# Fitting a helical minibinder to methyltransferase H

A site that mixes hydrophobic patches with polar and charged groups poses a double problem: a binder must cover the nonpolar surface while replacing the hydrogen bonds it takes from water. Here the site belongs to ribosomal RNA large subunit methyltransferase H from Bacteroidota. All structures and binding outcomes below are computed predictions, and none has been measured.

Target sequence: MKIILLLVGKTEFPWVRSGIELYEERLKHYVSYQRIEIQELKATSSLTRQQIKEREGDAIMKYLKPNDELILMDERGEEFTSERFASQIEKKSIHGTKNVVFAIGGAYGFSDDIYKRANEKISLSKMTFSHQMVRVIFLEQLYRAYTIIKGEPYHHK

Starting binder: MTEEELEKFSPEMRIMFFIGFELLESLKDEELLEEYISALKKSKTDEEAEAVFLKYMEIYEERKSR

Backbone model:
């Protein structure tokens, strides 16, 4: 099984990049993993928020194969404990899912077409984090999920 | 920080503080790491603790770039 983290917008803060790299280096031991960063569109006098979401949605769609599982990181999604998140990932692997794509949207959220395409929506919390912070939090939680699946110790400090 | 000390913060904030701990630990500067932990313990709200976290992430990046 391959996991793809699909991000709308570049990683902007050095500490976010450092955190991403820390957990990506650990993930190499557990799963085939790739990060894709899609260029975020800037609001201009000629582009509305809805138009930006639609163009970003079209860009996301280009990275999806018909049988890819698309999971949106969305505050309205189902909230999971670390144990439940690990269980869901393991289930997909056992069921032979080839590609699981986790998407973190841009500042204006996802287009309607992306919501229609999505297989699942999950939330790591009900709190609103910046899109930059969510990237590191997701990767820490994904690494934690793999330590749970493998029954390995991980510091809970 | 013990689990009891962390209970005053939301689960999401606890994850963020743990990420900060791991980044700062990578600098191998025990005094700086203890300063971070101590400042988090003194914080009363998620907002105060977030400000501490962001302050120490700036320090982390300055030290890493040396």
């Amino acid at each position: 099984m391959k996991i793809i983290l699909l991000l709308v917008g570049k990683t902007e803060f050095p500490w976010v990049r450092s955190g991403i790299e820390l957990y990506e280096e650990r993930l190499k031991h557990y799963v085939s993993y790739q990060r894709i960063e899609i260029q975020e569109l800037k609001a201009t006098s000629s582009l509305t928020r809805q138009q930006i979401k639609e163009r970003e949605g079209d860009a996301i769609m280009k990275y999806l194969k018909p049988n890819d599982e698309l999971i949106l990181m969305d505050e309205r999604g189902e909230e999971f404990t670390s144990e439940r998140f690990a269980s869901q990932i393991e289930k997909k692997s056992i069921h032979g899912t080839k590609n699981v794509v986790f998407a973190i949207g841009g500042a204006y959220g996802f287009s309607d077409d992306i919501y229609k395409r999505a297989n699942e929506k999950i939330s790591l919390s009900k709190m609103t984090f910046s899109h930059q912070m969510v990237r590191v939090i997701f990767l820490e939680q994904l690494y934690r999920a793999y330590t749970i699946i493998k029954g390995e110790p991980y510091h809970h400090k | 920080m013990t689990e009891e000390e962390l209970e005053k913060f939301s689960p999401e904030m606890r994850i963020m503080f743990f990420i900060g701990f791991e980044l700062l630990e990578s600098l191998k500067d025990e005094e700086l790491l203890e300063e971070y932990i101590s400042a988090l313990k003194k914080s009363k709200t998620d907002e105060e603790a977030e400000a501490v976290f962001l302050k120490y992430m700036e320090i982390y990046e300055e030290r890493k770039s040396r």

Binder helix 2 lays Ile15, Met16, Ile19 and Leu23 against the target, with Glu12 and Glu22 as charged contacts. Binder helix 4 gathers Phe53, Met57 and Glu61 around target Trp15. Each mutant is made from the best design so far, and only improvements are carried forward.

## 1. Positions 13, 53 and 54

The mutant changing methionine 13 to histidine, phenylalanine 53 to serine and leucine 54 to tyrosine is predicted to perform far worse than the starting design. No reliable complex emerges. Losing the ring that rests on target Trp15 is a plausible cause, but the mutations cannot be separated.

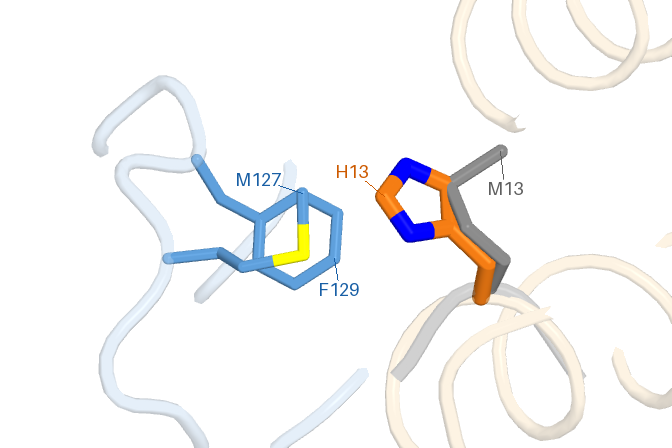
Methionine 13 to histidine near target Met127 and Phe129, with the old side chain gray, the new one orange and target residues blue. Dashes in these pictures mark polar contacts in a single prediction; the text follows the consensus of the predictions, so the two can differ.

## 2. Positions 23, 50 and 57

Introducing leucine 23 to phenylalanine, glutamate 50 to glycine and methionine 57 to leucine severely impairs predicted binding, leaving the binder's placement uncertain. Phenylalanine may be too bulky where Leu23 meets target Ser18, Gly19 and Leu22. Glycine may also loosen helix 4, and Leu57 may fit target Trp15 differently.

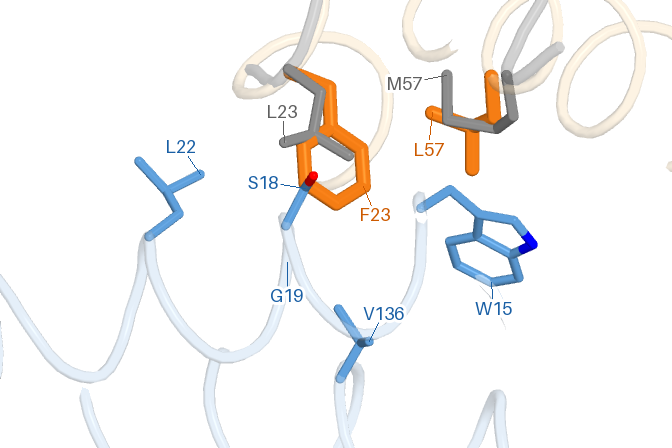
Leucine 23 to phenylalanine and methionine 57 to leucine, with target Trp15, Ser18, Gly19 and Leu22.

## 3. Position 22

The glutamate 22 to aspartate mutant is predicted to bind more tightly than the starting design. Aspartate keeps the salt bridge to target Arg26 and the hydrogen bonds to target Tyr23 and Tyr154, while adding a hydrogen bond to target His156 and packing against target Leu22. The shorter side chain probably delivers the same charge with less flexibility to lose on binding. This becomes the best design so far.

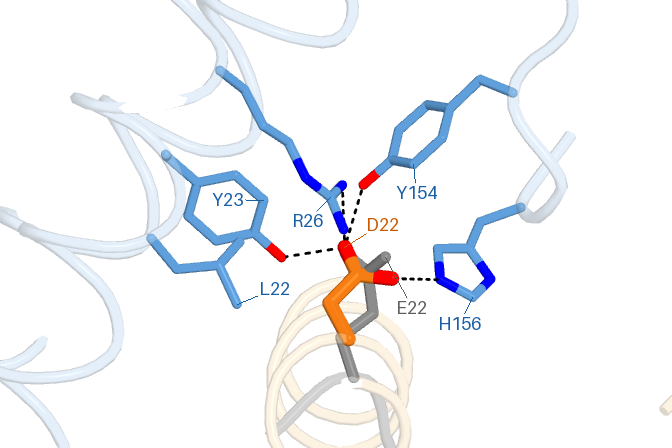
Glutamate 22 to aspartate, with target Tyr23, Arg26, Tyr154 and His156.

## 4. Positions 12, 18, 22 and 26

Changing glutamate 12 to aspartate, phenylalanine 18 to asparagine, aspartate 22 to glutamine and serine 26 to aspartate is expected to lower affinity. Neutral Gln22 hydrogen-bonds to target Arg26 but loses the salt bridge and the bonds to the target tyrosines. Binder Asn18 trades packing against target Arg144 and His156 for hydrogen bonds to target Glu140 and Tyr154, which apparently do not compensate.

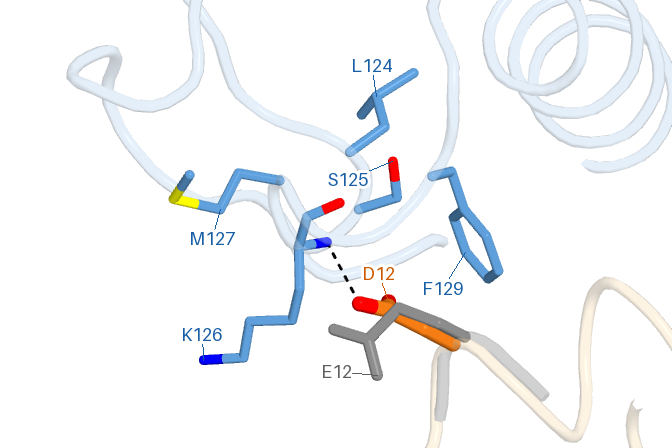
Glutamate 12 to aspartate, with target Ser125, Lys126 and Phe129.

## 5. Positions 3, 12 and 61

With glutamate 3 to asparagine, glutamate 12 to leucine and glutamate 61 to tyrosine, the modelled binder performs worse than the best design so far. Leu12 preserves packing but cannot hydrogen-bond through its side chain to target Ser125. Tyr61 touches only target Pro14, giving up bonds to target Ser18 and the Trp15 backbone. These polar losses may explain the decline.

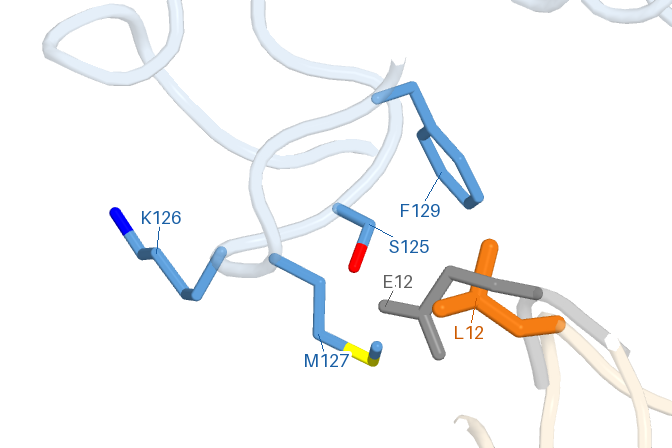
Glutamate 12 to leucine, with target Ser125, Met127 and Phe129.

## 6. Positions 18, 19, 22 and 60

Together, phenylalanine 18 to asparagine, isoleucine 19 to alanine, aspartate 22 to leucine and tyrosine 60 to serine greatly impair computed binding, and no dependable arrangement is found. Alanine probably underfills the space Ile19 occupies among target Tyr23, Val136, Ile137 and Glu140, while leucine offers no charge to target Arg26.

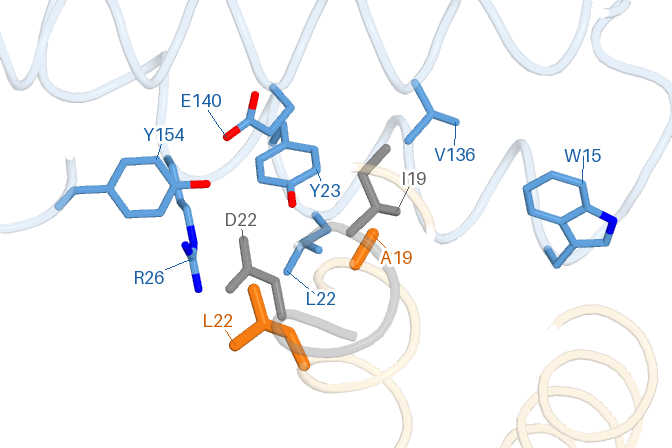
Aspartate 22 to leucine and isoleucine 19 to alanine, with target Tyr23, Arg26 and Val136.

## 7. Positions 16, 19 and 21

The mutant combining methionine 16 to phenylalanine, isoleucine 19 to serine and phenylalanine 21 to histidine is predicted to bind far less tightly. Its contacts cannot be assigned. Serine puts a small polar group in a largely hydrophobic site, and a rigid ring may not fit where Met16 meets target Trp15, Met133 and Ile137.

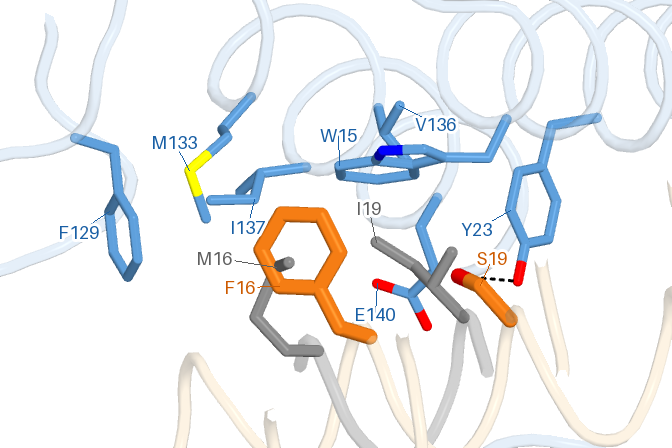
Methionine 16 to phenylalanine and isoleucine 19 to serine, with target Trp15, Met133 and Ile137.

## 8. Position 23

Leucine 23 to alanine is expected to lower affinity sharply. Leucine covers target Ser18, Gly19 and Leu22, whereas alanine only grazes Leu22. Binder Met16 also loses its packing against target Trp15, and Glu61 its bond to that residue's backbone. This single mutation suggests that leucine's bulk helps seat the surrounding interface.

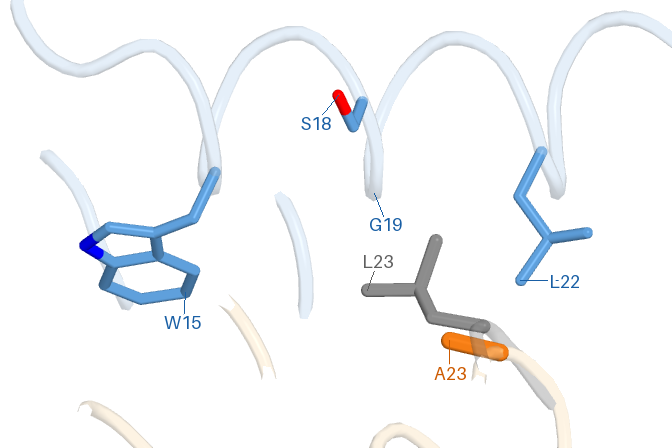
Leucine 23 to alanine, with target Ser18, Gly19 and Leu22.

## 9. Positions 23, 53 and 61

The mutant carrying leucine 23 to glutamine, phenylalanine 53 to proline and glutamate 61 to glutamine performs far worse in the prediction, with no credible docking. All the mutations alter residues facing the target stretch from Pro14 to Leu22, and proline, lacking a backbone amide hydrogen, may also distort helix 4.

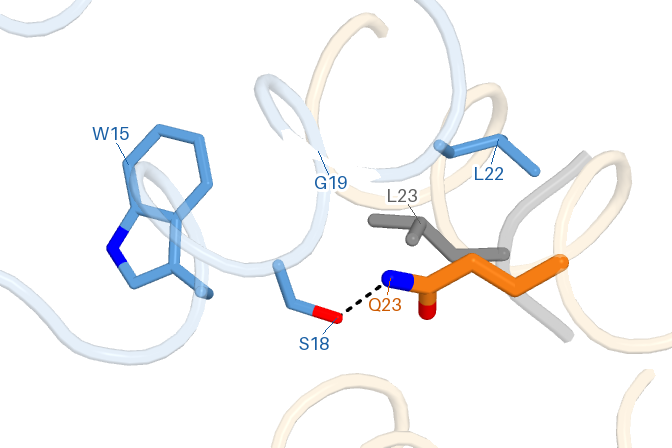
Leucine 23 to glutamine, with target Trp15, Ser18, Gly19 and Leu22.

## 10. Positions 19, 21 and 54

Introducing isoleucine 19 to leucine, phenylalanine 21 to tyrosine and leucine 54 to valine strongly impairs predicted binding. There is no trustworthy complex to explain why such conservative changes cost so much. One possibility is that the site between target Tyr23 and Val136 prefers isoleucine's branching close to the backbone.

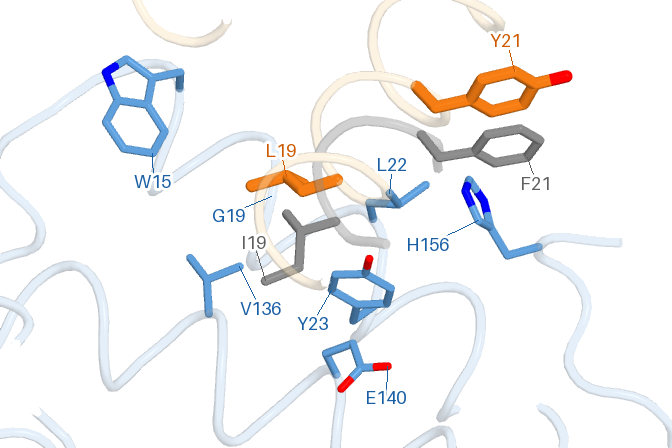
Isoleucine 19 to leucine and phenylalanine 21 to tyrosine, with target Tyr23, Val136 and His156.

## 11. Position 53

The phenylalanine 53 to tyrosine mutant is computed to bind far less tightly, and it cannot be placed reliably. The only addition is a hydroxyl on the ring that lay against target Trp15. That group may lack room or a hydrogen-bonding partner, either at the interface or within the binder.

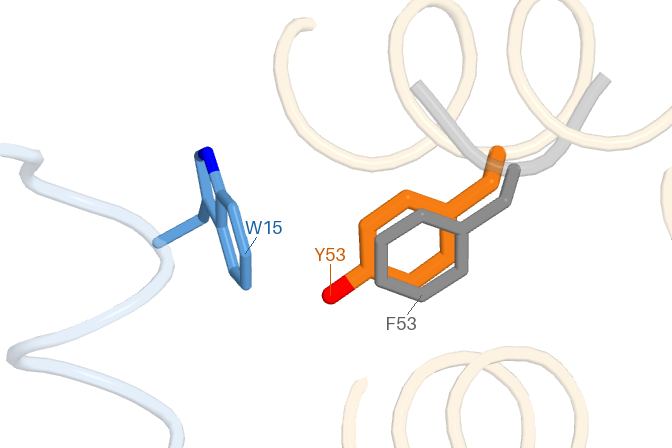
Phenylalanine 53 to tyrosine, with target Trp15.

## 12. Positions 11, 16 and 18

Changing proline 11 to arginine, methionine 16 to leucine and phenylalanine 18 to histidine is expected to raise affinity. Proline has no lasting target contact, whereas the long arginine hydrogen-bonds to target Gln141 and the Phe80 backbone. Leu16 retains only the contact with target Ile137, and His18 only packing against target His156. The new bonds plausibly outweigh the reduced packing, although no mutant isolates them. All three mutations are carried forward.

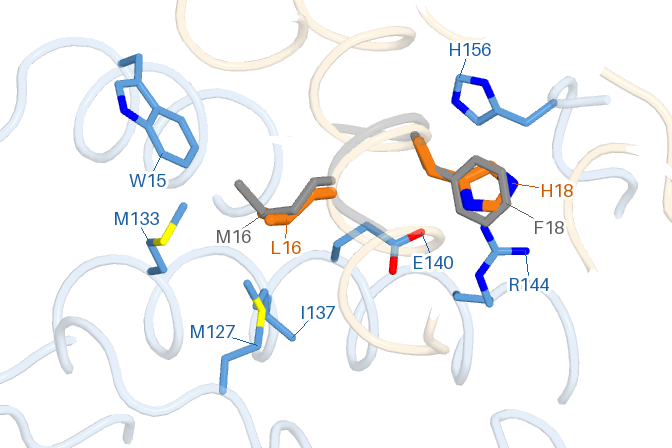
Phenylalanine 18 to histidine and methionine 16 to leucine, with target Ile137, Arg144 and His156.

## 13. Position 12

The glutamate 12 to asparagine mutant is predicted to perform worse than the best design so far. Glutamate hydrogen-bonds to the backbone of target Lys126 and Met127, while the shorter asparagine bonds to target Ser125 instead. Binder Glu61 and Lys64 also lose their bonds to target Ser18, so the cost may not be purely local.

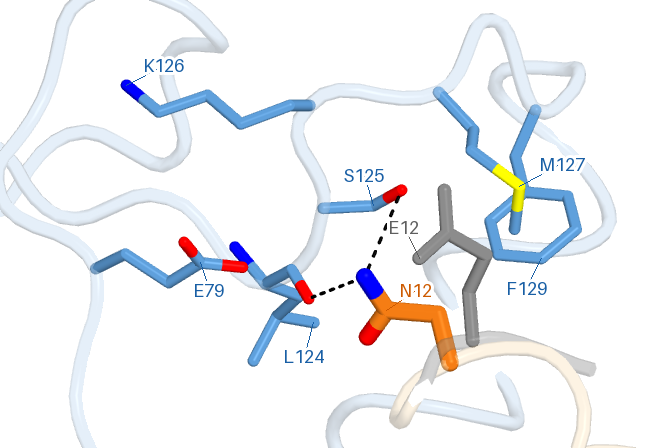
Glutamate 12 to asparagine, with target Ser125, Lys126 and Met127.

## 14. Position 60

In this binder, tyrosine 60 to tryptophan greatly impairs modelled binding. The larger ring reaches target Trp15 as well as Ser18, but binder Leu23 loses target Leu22, binder Leu54 loses target Trp15, and binder Glu12 approaches the like-charged target Glu79. The extra bulk appears to shift the wider interface.

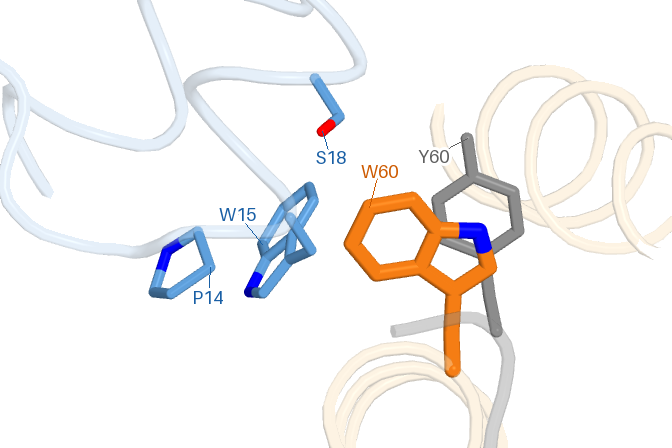
Tyrosine 60 to tryptophan, with target Pro14, Trp15 and Ser18.

## 15. Positions 16, 50 and 61

The mutant with leucine 16 to methionine, glutamate 50 to tryptophan and glutamate 61 to phenylalanine is predicted to bind far less tightly. Met16 regains target Trp15 and Met133, and Trp50 keeps the contact with target Phe129. Phe61, however, forfeits the hydrogen bonds to target Ser18 and the Trp15 backbone, a likely contributor.

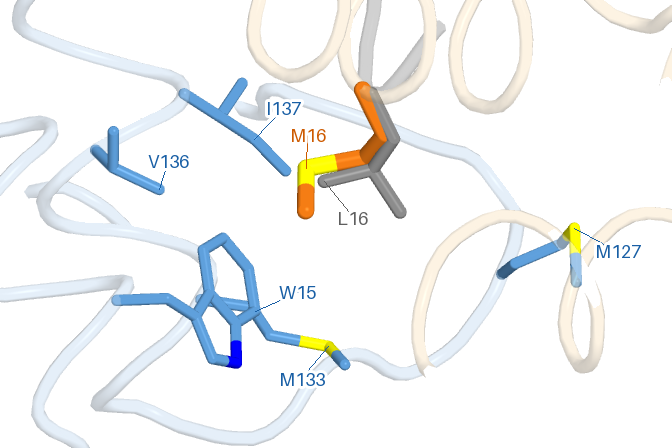
Leucine 16 to methionine, with target Trp15, Met133 and Ile137.

## 16. Positions 19, 50 and 61

Isoleucine 19 to valine, glutamate 50 to arginine and glutamate 61 to arginine are together expected to lower affinity. The smaller Val19 no longer reaches target Ile137, and Arg61, unable to accept hydrogen bonds as a carboxylate does, touches only target Pro14. Added packing of Arg50 against target Met133 seems insufficient to compensate.

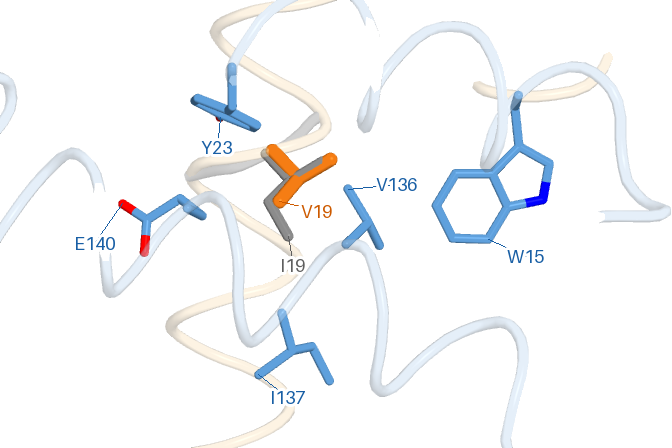
Isoleucine 19 to valine, with target Tyr23, Val136, Ile137 and Glu140.

## 17. Position 22

The aspartate 22 to isoleucine mutant performs worse in the computation than the best design so far. Isoleucine still touches target Leu22 but loses the salt bridge to target Arg26 and the bonds to target Tyr23 and Tyr154. Hydrophobic contact appears a poor substitute for a carboxylate here.

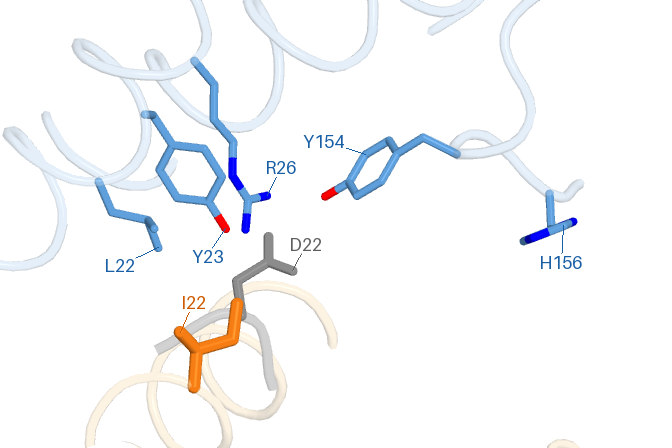
Aspartate 22 to isoleucine, with target Leu22, Tyr23, Arg26 and Tyr154.

## 18. Positions 12, 17, 34 and 54

Introducing glutamate 12 to glycine, phenylalanine 17 to tyrosine, glutamate 34 to asparagine and leucine 54 to phenylalanine improves predicted binding. Gly12 hydrogen-bonds to target Ser125 through its backbone, and Phe54 meets target Met133 where leucine met Trp15. Binder Tyr60 gains a bond to target Ser18 as Glu61 and Lys64 lose theirs. Tyr17 and Asn34 make no persistent target contact. A closer approach to the target loop or the new aromatic packing could explain the gain, and all four mutations are kept.

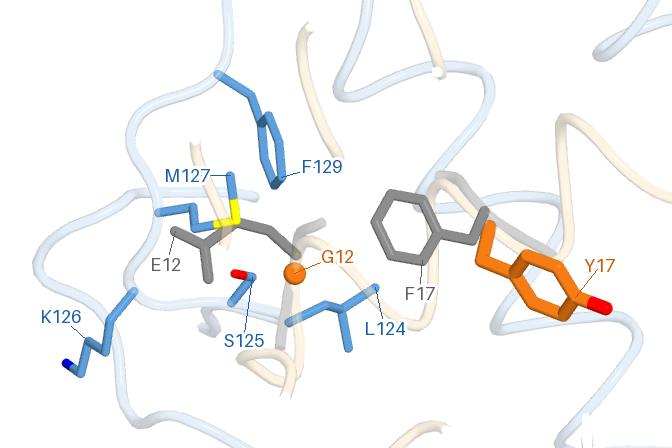
Glutamate 12 to glycine and phenylalanine 17 to tyrosine, with target Ser125, Met127 and Phe129.

## What the target asks of a binder

Mutant 18 is the best design overall, with predicted binding far better than at the start. It combines the mutations of mutants 3, 12 and 18.

Final binder: MTEEELEKFSRGMRILYHIGFDLLESLKDEELLNEYISALKKSKTDEEAEAVFFKYMEIYEERKSR

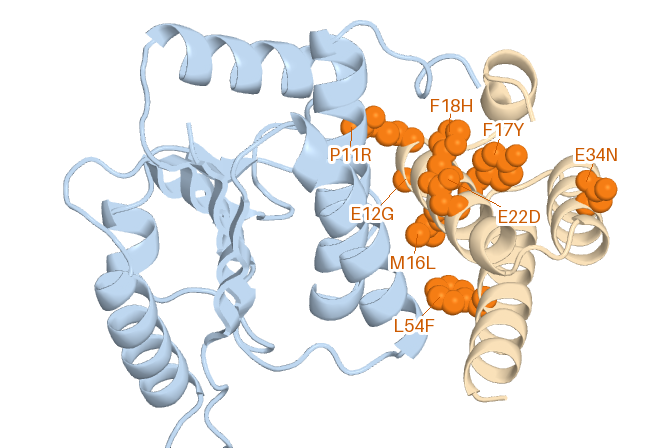
The final complex, with the target pale blue, the binder pale orange and side chains that differ from the start as orange spheres.

The predictions favor closely fitted hydrophobic side chains on the binder: Leu23 against target Ser18 and Gly19, Phe53 against target Trp15 and, judging from combined mutations only, Ile19 against target Val136 and Ile137. Binder Leu16 and Phe54 extend this surface over target Met133.

Around that core, they favor a short carboxylate at binder position 22, facing target Arg26, Tyr23 and Tyr154. Less directly, they support Glu61 at the target Trp15 backbone, Arg11 reaching target Gln141, and Gly12 beside target Ser125.

They disfavor shrinking Leu23 to alanine, adding a hydroxyl to Phe53, enlarging Tyr60 to tryptophan, placing asparagine at position 12 and removing the charge at position 22. Every mutant that replaces Ile19 or Glu61 is also predicted to bind less well, so both are best retained.